# Reading an antibody interface on a rust fungus gag domain

A tyrosine sits at the end of a helix, just before the chain runs into a loop. It offers a binder a broad ring, a hydroxyl group and a stretch of backbone. It belongs to our target, a retrotransposon gag domain-containing protein from Austropuccinia psidii MF-1.

Target sequence: MDIQNESLSSEKEALKQLPEPSSWPKFSRTGEYDHMELIDYIYGLFIYVPSISDYWITARLNKAFKGHASIWYTKMKQIHGRRNWPWWKSEIIKEDSKGTWI

Starting antibody Fv: VH: QVQLLQSGAELVRPGSSVKISCKASGYLRRYGFIHWVKQRPGQGLEWIGQISASGRLDHYNGNFRDKATLTADKSSSTAYMHLSSLTSEDSAVYFCARATRERYYMYYWGQGTLVTVSA VL: DIQMTQSPASLSVSVGETVTITCRASENISDYFIWYQQKQGKSPQLLVYAASNLVDGVPSRFSGSGSGTQYSLKINSLQSEDFGSYYCQHYFNMPRTFGAGTKLEIK

In silico complex, binder last:
Amino acid sequence: MDIQNESLSSEKEALKQLPEPSSWPKFSRTGEYDHMELIDYIYGLFIYVPSISDYWITARLNKAFKGHASIWYTKMKQIHGRRNWPWWKSEIIKEDSKGTWI
Amino acid sequence: QVQLLQSGAELVRPGSSVKISCKASGYLRRYGFIHWVKQRPGQGLEWIGQISASGRLDHYNGNFRDKATLTADKSSSTAYMHLSSLTSEDSAVYFCARATRERYYMYYWGQGTLVTVSA
Amino acid sequence: DIQMTQSPASLSVSVGETVTITCRASENISDYFIWYQQKQGKSPQLLVYAASNLVDGVPSRFSGSGSGTQYSLKINSLQSEDFGSYYCQHYFNMPRTFGAGTKLEIK
């Protein structure tokens, strides 16, 4: 009982240390913020609070995309459903290598 | 092979400031966090804070929020720590450190930068 | 902030002895716990991560254990190169904090 409540409370406290998802830099493939910097930023969120669940971050990944990349993200989520960060990282790298974000 | 090379020792006066650099090489140049750690002579380690290689995400130990400012330059793979309003309490060796790409621990350490604050 | 209480502060021992250093976290840190070794005049070096995993190249005479709030580092059959300082650290959340350290000296 108390251990489960302490674990939930501890996770809630850890989540407060992350930048708000609405403030995350948004990737669009144009400009100086490239796909590897996006990957580095998301990796940083996991490092920021290692106890955070993968799903908490990946469920909010739409906040890290804009423009054509957001369209790609939405399509990928619709086709493949819920996926973890390693899967999304692999797909981001693959898509950038194709040059097909448009 | 990953290396962290810090700038040289500094001898400075009270009330002044200093900027220490930490240049990364190898595959970790653009990724992960650079941590900064203080060690006064004969004393233990204090975590100052961390900053992402892109400079977009940082966190400070509250004890250092008004003392240290962390920055990073992704183009040169160099992190910086600026220490302001120096006093004798700031005389220490300052280390930078980085994790391996897939881990959360400080695996790679710079050689340390000695800062001496002397009248 | 999570406080890391490390003991003992110093230990005077002979080569060949077995030592145990302990560290207590002020809250459950779920094995997000590290041991560092620092030899005189050198940078710290990672010994143990995730409470019990030895870094490649660290001698098997070192072992880490513990969970929750209580963690230990054991050094079996101490060698001359093992003298120096040992620090625990958590990486459960921010800020990261270190224990005060344990200085391991030759008797």
């Amino acid at each position: 009982m108390d251990i489960q409540n302490e674990s939930l409370s501890s996770e809630k406290e850890a989540l407060k240390q992350l930048p708000e998802p609405s403030s995350w830099p948004k990737f669009s493939r144009t400009g100086e913020y490239d796909h590897m910097e996006l990957i580095d930023y998301i990796y940083g969120l996991f490092i920021y609070v290692p106890s955070i669940s993968d799903y908490w971050i990946t469920a909010r990944l739409n906040k890290a995309f804009k423009g054509h990349a957001s369209i790609w993200y939405t399509k990928m989520k619709q086709i493949h459903g819920r996926r973890n960060w390693p899967w999304w990282k692999s797909e981001i790298i693959k898509e950038d290598s194709k040059g097909t974000w448009i | 092979q990953v290396q962290l090379l810090q700038s040289g020792a500094e001898l400075v006066r009270p009330g002044s400031s200093v900027k220490i650099s930490c240049k990364a090489s190898g595959y970790l140049r653009r990724y992960g966090f650079i941590h900064w750690v203080k060690q006064r002579p004969g004393q233990g380690l204090e975590w100052i804070g961390q900053i992402s290689a892109s400079g977009r995400l940082d966190h400070y130990n509250g004890n250092f929020r008004d003392k240290a400012t962390l920055t990073a330059d992704k183009s040169s793979s160099t992190a910086y720590m600026h220490l302001s309003s120096l006093t004798s309490e700031d005389s220490a060796v300052y280390f930078c450190a980085r994790a391996t790409r897939e881990r959360y621990y400080m695996y790679y350490w710079g050689q340390g930068t000695l800062v001496t604050v002397s009248a | 902030d999570i406080q890391m209480t490390q003991s003992p502060a110093s230990l005077s021992v002979s080569v060949g002895e077995t030592v145990t250093i302990t560290c207590r976290a002020s809250e459950n840190i779920s094995d997000y716990f590290i041991w560092y070794q620092q030899k005189q005049g050198k940078s710290p070096q990672l010994l143990v991560y995730a409470a019990s995993n030895l870094v490649d190249g660290v001698p098997s005479r070192f072992s880490g254990s513990g969970s929750g709030t209580q963690y230990s580092l054991k050094i079996n059959s101490l060698q001359s190169e093992d003298f120096g300082s040992y620090y625990c650290q958590h990486y459960f959340n921010m800020p990261r904090t270190f224990g005060a350290g344990t200085k391991l000296e030759i008797k």

Binder residues carry the prefix H: for the heavy chain or L: for the light chain, while target residues, such as that tyrosine, Y48, carry none. Numbering runs sequentially along each chain rather than by an antibody scheme. Every structure here is predicted, and every verdict on binding is computed from those structures, not measured.

Each trial makes a substitution in the parent, meaning the best design so far. The starting design has no reliably predicted position on the target.

## Trial 1: H:Y104P

Does proline in place of this CDR-H3 tyrosine make the binder stick better?

Result: Yes, predicted binding improves greatly.

The antibody now takes a definite pose, with H:P104 against I47 and P50. Proline is compact and restricts its own backbone, so it may both fit this nonpolar patch and steady the loop. This variant becomes the parent.

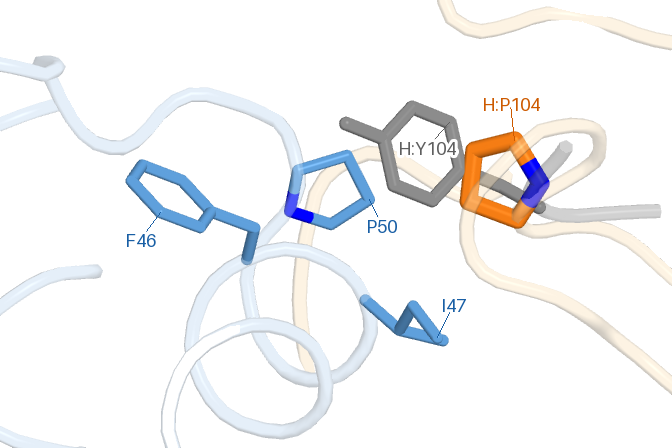
H:Y104P beside F46, I47 and P50, with the old side chain gray, the new one orange and target residues blue. These views use one predicted model apiece and draw its polar contacts as dashes; the text follows the consensus of the predictions, so the two can differ.

## Trial 2: H:L57V

What does shortening this CDR-H2 leucine to valine do to the interaction?

Result: It sharply loosens the modelled interaction.

H:L57 nestles among P19, Y41, G44 and L45, whereas the valine variant finds no dependable pose. Valine is also hydrophobic, but it branches closer to the backbone and probably cannot reach across this surface. The leucine stays.

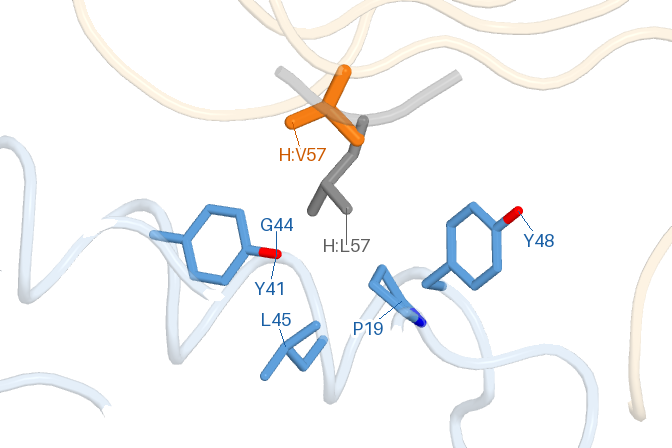
H:L57V laid onto the parent's pose, with P19, Y41, G44, L45 and Y48.

## Trial 3: H:Y31S

Is trading this CDR-H1 tyrosine for serine a gain or a loss?

Result: Seemingly neither; the prediction is a wash.

The tyrosine rests on D40, and the serine touches both D40 and Y43. Elsewhere, Y48 gains contact with H:L57 but loses its hydrogen bond with H:H59. These changes may offset one another, and the substitution is not carried forward.

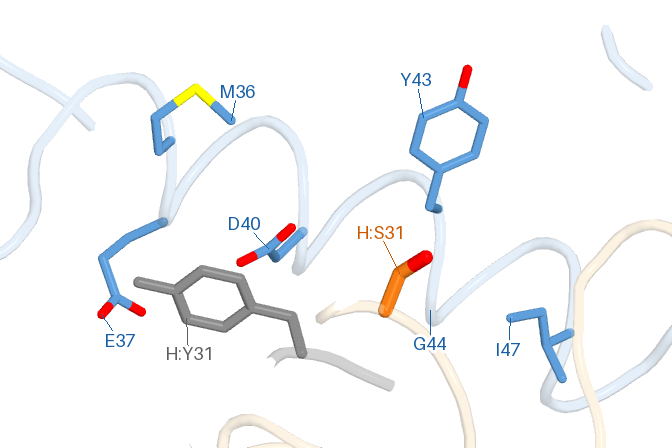
H:Y31S with M36, E37, D40, Y43, G44 and I47.

## Trial 4: H:P104R

Can arginine at this CDR-H3 position be regarded as beneficial for engaging the target?

Result: No, it is predicted to be highly detrimental.

The proline's contacts with I47 and P50 go, and no trustworthy pose remains. Arginine and tyrosine are both much larger than proline, and neither constrains the backbone as it does, so either size or loop shape could be responsible. The parent keeps proline.

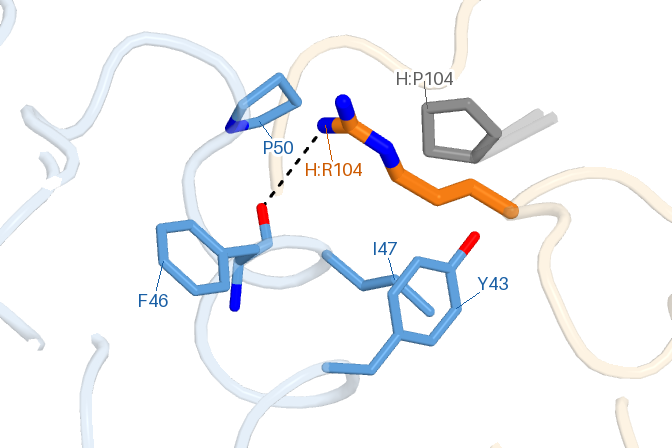
H:P104R near Y43, F46, I47 and P50.

## Trial 5: L:M94N

Does the binder hold on better with asparagine replacing this CDR-L3 methionine?

Result: Yes, computed binding improves by a wide margin.

Methionine lies against Y48, while asparagine hydrogen-bonds to the backbone of Y48. Both bond to Q17 through their own backbone. Around them, H:Q50 gains a hydrogen bond to the Y48 backbone, H:L57 meets Y48, and L:F92 forms a backbone-to-backbone bond with S51, although H:H59 loses its hydrogen bond to Y48.

Helix ends often leave backbone groups without partners, which may be why a short amide suits this spot. This variant is the new parent.

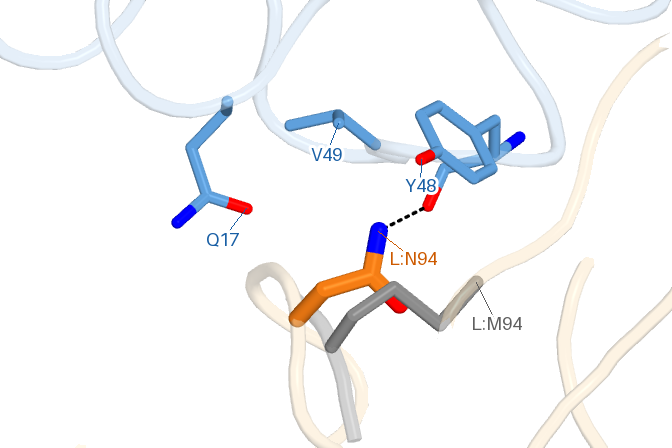
L:M94N with Q17, Y48 and V49.

## Trial 6: L:F92K

What happens to the interaction when this CDR-L3 phenylalanine becomes lysine?

Result: It is predicted to loosen considerably.

L:F92 leans on S51 and hydrogen-bonds to it through the backbone. Lysine makes no lasting target contact, and the antibody shifts: H:R30 and H:Y31 leave D40 for D34, and H:F33 loses I47. Since lysine has the same backbone atoms, the ring presumably helps hold them in place. The parent is unchanged.

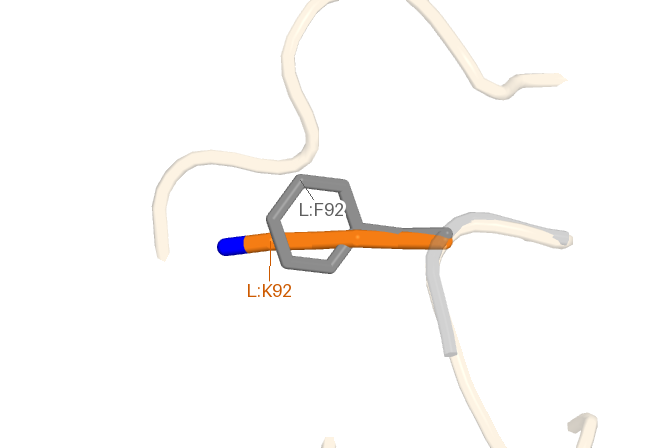
L:F92K with the parent laid onto the new pose, where no target residue is near enough to draw.

## Trial 7: L:N93D

Would you call aspartate in place of this CDR-L3 asparagine a gain or a loss?

Result: Apparently neither, as predicted binding hardly moves.

Both residues sit against Q17, and H:R30 picks up a contact with M36. The two side chains are nearly the same shape, and the added negative charge seems to be tolerated. The parent retains asparagine.

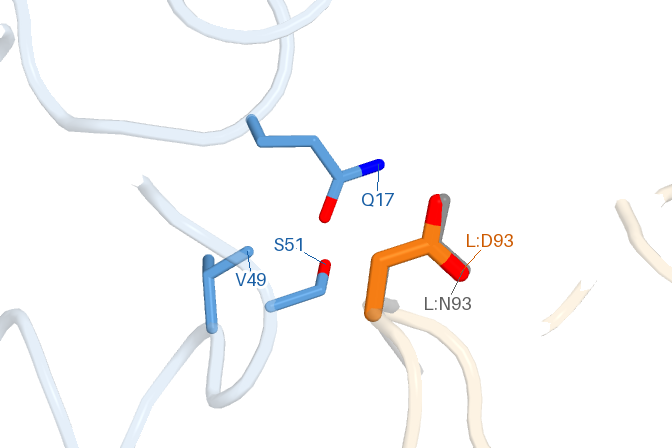
L:N93D alongside Q17, V49 and S51.

## Trial 8: L:N94T

Does engagement benefit from threonine instead of asparagine here in CDR-L3?

Result: No, modelled engagement suffers badly.

Asparagine bonds with Q17 and the Y48 backbone. Threonine instead touches I47 and hydrogen-bonds to its backbone. Meanwhile H:Q50 loses its bond to Y48, H:L57 loses its contact there, and the salt bridge from H:R30 to D40 breaks.

Polarity alone appears insufficient. Asparagine may offer a reach and bonding geometry that neither branched threonine nor nonpolar methionine matches, and it stays.

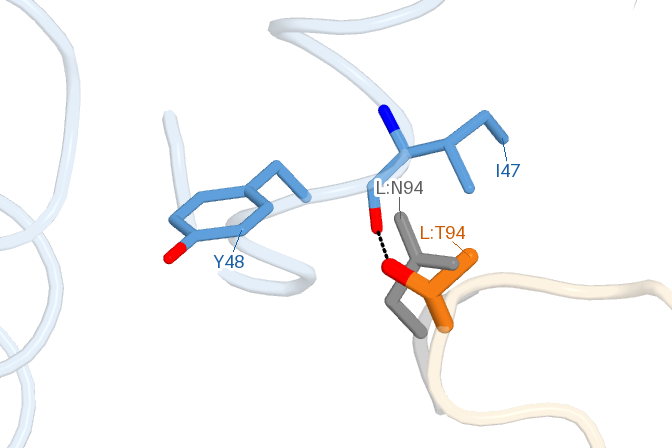
L:N94T with I47 and Y48, the parent laid onto the new pose.

## Trial 9: L:Y91D

Does changing this CDR-L3 tyrosine to aspartate help the binder stick?

Result: No, it makes predicted binding much worse.

L:Y91 lies against P50, and with aspartate the antibody can no longer be placed with confidence. Aromatic rings pair well with proline, so the likely cost is putting a small, charged group where a broad ring meets a nonpolar surface. The tyrosine remains.

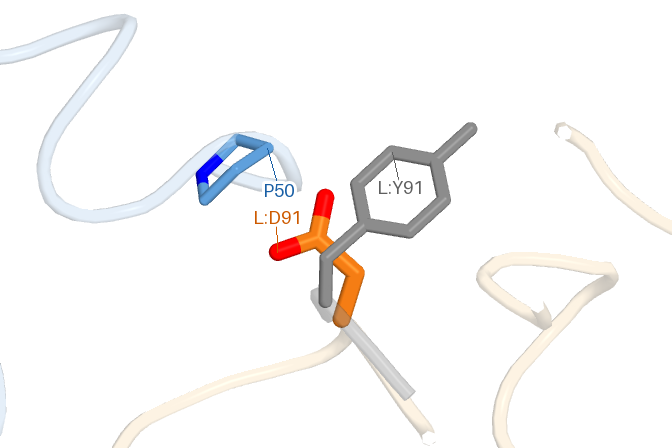
L:Y91D laid onto the parent's pose beside P50.

## Trial 10: H:Y31R

What does arginine at this CDR-H1 position do to the interaction?

Result: Nothing notable; the predicted interaction holds.

In this parent the tyrosine touches D40 and Y43. Arginine keeps no consistent contact, even though its charge complements D40. The tyrosine's contacts therefore seem to contribute little overall, but the parent stands.

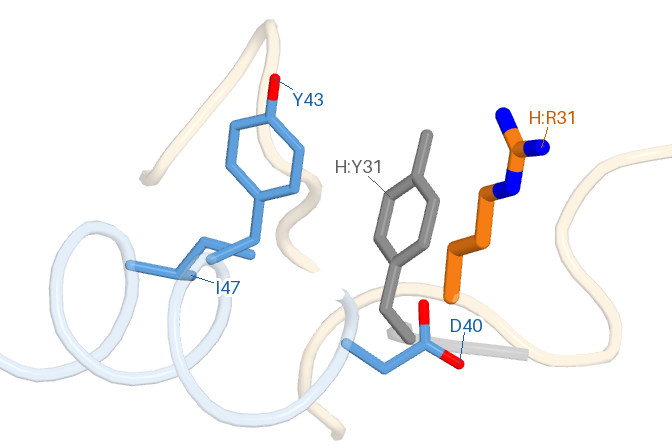
H:Y31R with D40, Y43 and I47.

## Trial 11: L:F92Y

Is adding a hydroxyl to this CDR-L3 ring a gain or a loss?

Result: By the prediction, it is a wash.

Tyrosine preserves both the packing and the backbone hydrogen bonds at S51, which suggests there is room for the hydroxyl. Farther away, framework residue H:K74 gains a salt bridge with D40, while H:Q50 loses its bond to the Y48 backbone. Phenylalanine is kept.

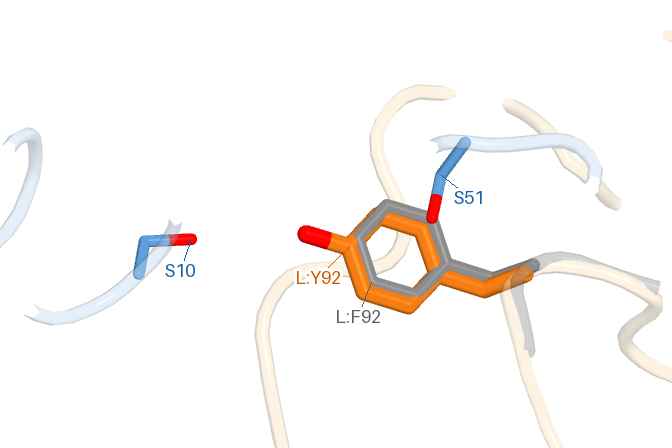
L:F92Y near S10 and S51.

## Trial 12: L:F92H

Can histidine be considered beneficial at the same position?

Result: No, it is strongly detrimental to computed binding.

Histidine loses the hold on S51, and the pose moves much as it does with lysine. H:R30 and H:Y31 exchange D40 for D34, H:R30 also bonds to the E32 backbone, and H:F33 leaves I47.

Histidine is aromatic but smaller and more polar than phenylalanine. Taken together, the variants suggest that this position needs a larger, six-membered ring. The parent is retained.

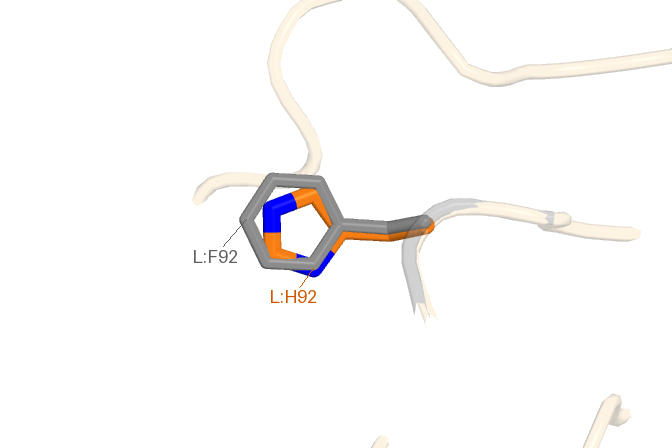
L:F92H with the parent laid onto the new pose and no target residue close enough to show.

## Trial 13: H:H59V

Does the binder stick better with valine replacing this CDR-H2 histidine?

Result: No, binding is expected to be far worse.

Both side chains touch Y48, so the contacts do not explain the loss. A flat ring may fit there better than a branched side chain, but that is conjecture. Histidine stays.

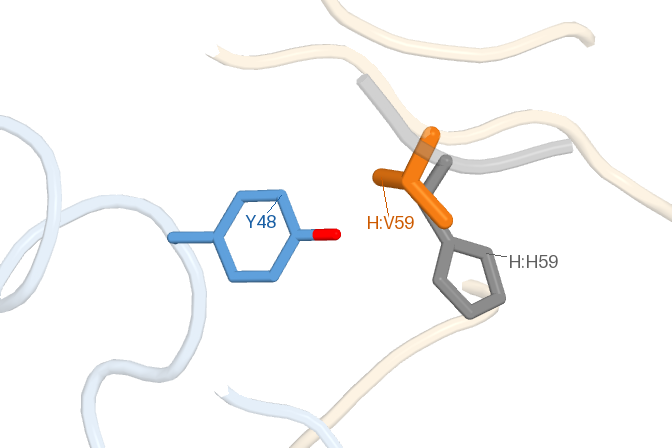
H:H59V next to Y48.

## Trial 14: H:R101F

How does the interaction respond when this CDR-H3 arginine becomes phenylalanine?

Result: It holds at about the same predicted strength.

Arginine rests against Y43. Phenylalanine reaches both Y43 and I47, and H:R30 adds a contact with M36. Either side chain apparently supplies enough surface here, and extra contacts need not mean a better design. The parent keeps arginine.

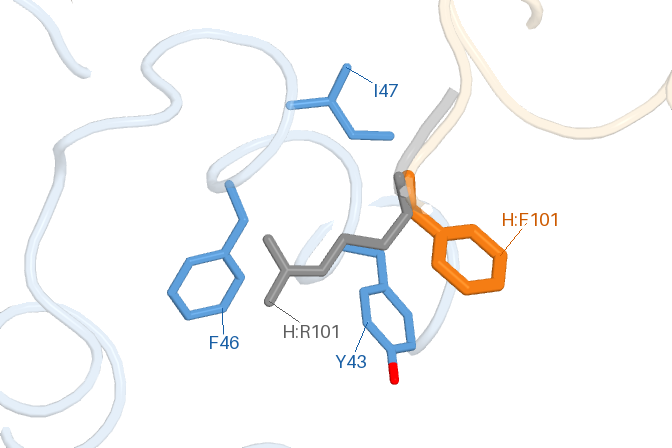
H:R101F with Y43, F46 and I47.

## Trial 15: H:Y31S

With L:N94 now in the parent, is serine at this CDR-H1 position a gain or a loss?

Result: Seemingly a gain in predicted binding.

Tyrosine presses on D40 and Y43, whereas serine only grazes D40, Y43 and I47. These contacts do not account for the gain, though removing bulk might let the rest of the interface settle.

The same substitution is neutral in trial 3, and the two parents differ only by L:M94N, so its effect appears to depend on that background. This time serine is carried forward.

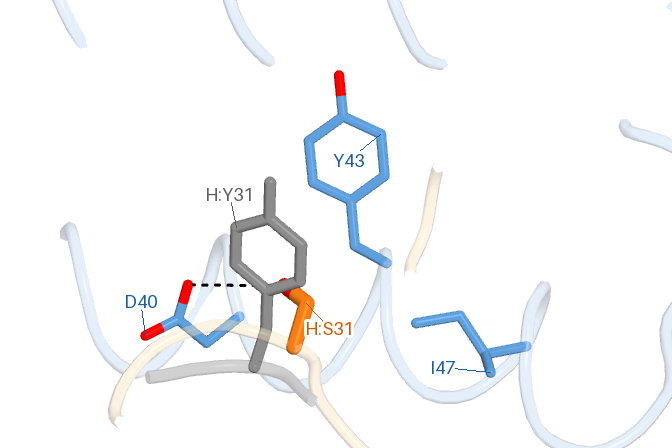
H:Y31S beside D40, Y43 and I47.

## What does this target want from a binder?

The best design overall is H:Y31S + H:Y104P + L:M94N, which has a confidently modelled interface and is predicted to bind far better than the start.

Its sequence: VH: QVQLLQSGAELVRPGSSVKISCKASGYLRRSGFIHWVKQRPGQGLEWIGQISASGRLDHYNGNFRDKATLTADKSSSTAYMHLSSLTSEDSAVYFCARATRERPYMYYWGQGTLVTVSA VL: DIQMTQSPASLSVSVGETVTITCRASENISDYFIWYQQKQGKSPQLLVYAASNLVDGVPSRFSGSGSGTQYSLKINSLQSEDFGSYYCQHYFNNPRTFGAGTKLEIK

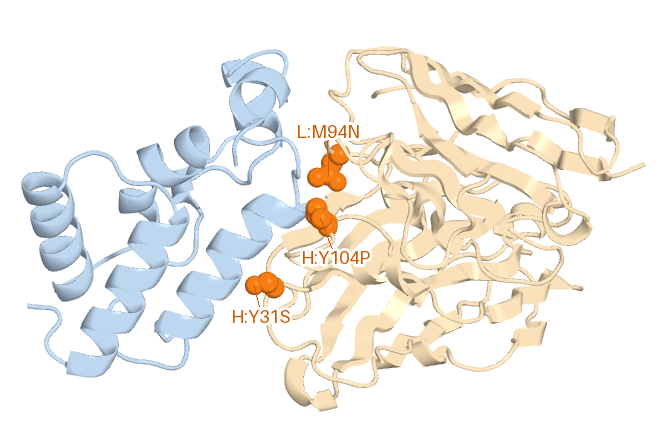
The whole final complex, with the target pale blue, the binder pale orange and side chains that differ from the start as orange spheres.

Around Y48, the predictions favor packing combined with hydrogen bonds to the target's backbone. H:F33, H:L57 and H:H59 supply the packing, while L:N94, H:Q50 and L:R96 supply those bonds. Among the positions varied, the preferences are the full reach of H:L57, the ring of H:H59 and the short amide of L:N94. Valine at the first two, or threonine or methionine at the third, fares much worse.

Along I47, P50 and S51, they favor compact, rigid H:P104, an aromatic ring at L:Y91, and phenylalanine or tyrosine at L:92. They argue against tyrosine or arginine at H:104, aspartate at L:91, and lysine or histidine at L:92.

Other positions look more forgiving: L:93 accepts asparagine or aspartate, H:101 accepts arginine or phenylalanine, and H:31 tolerates varied side chains, with small serine preferred alongside L:N94. Above all, the predictions favor a close fit to the end of the helix and the loop beyond it, where even a chemically similar side chain can be costly if its shape differs.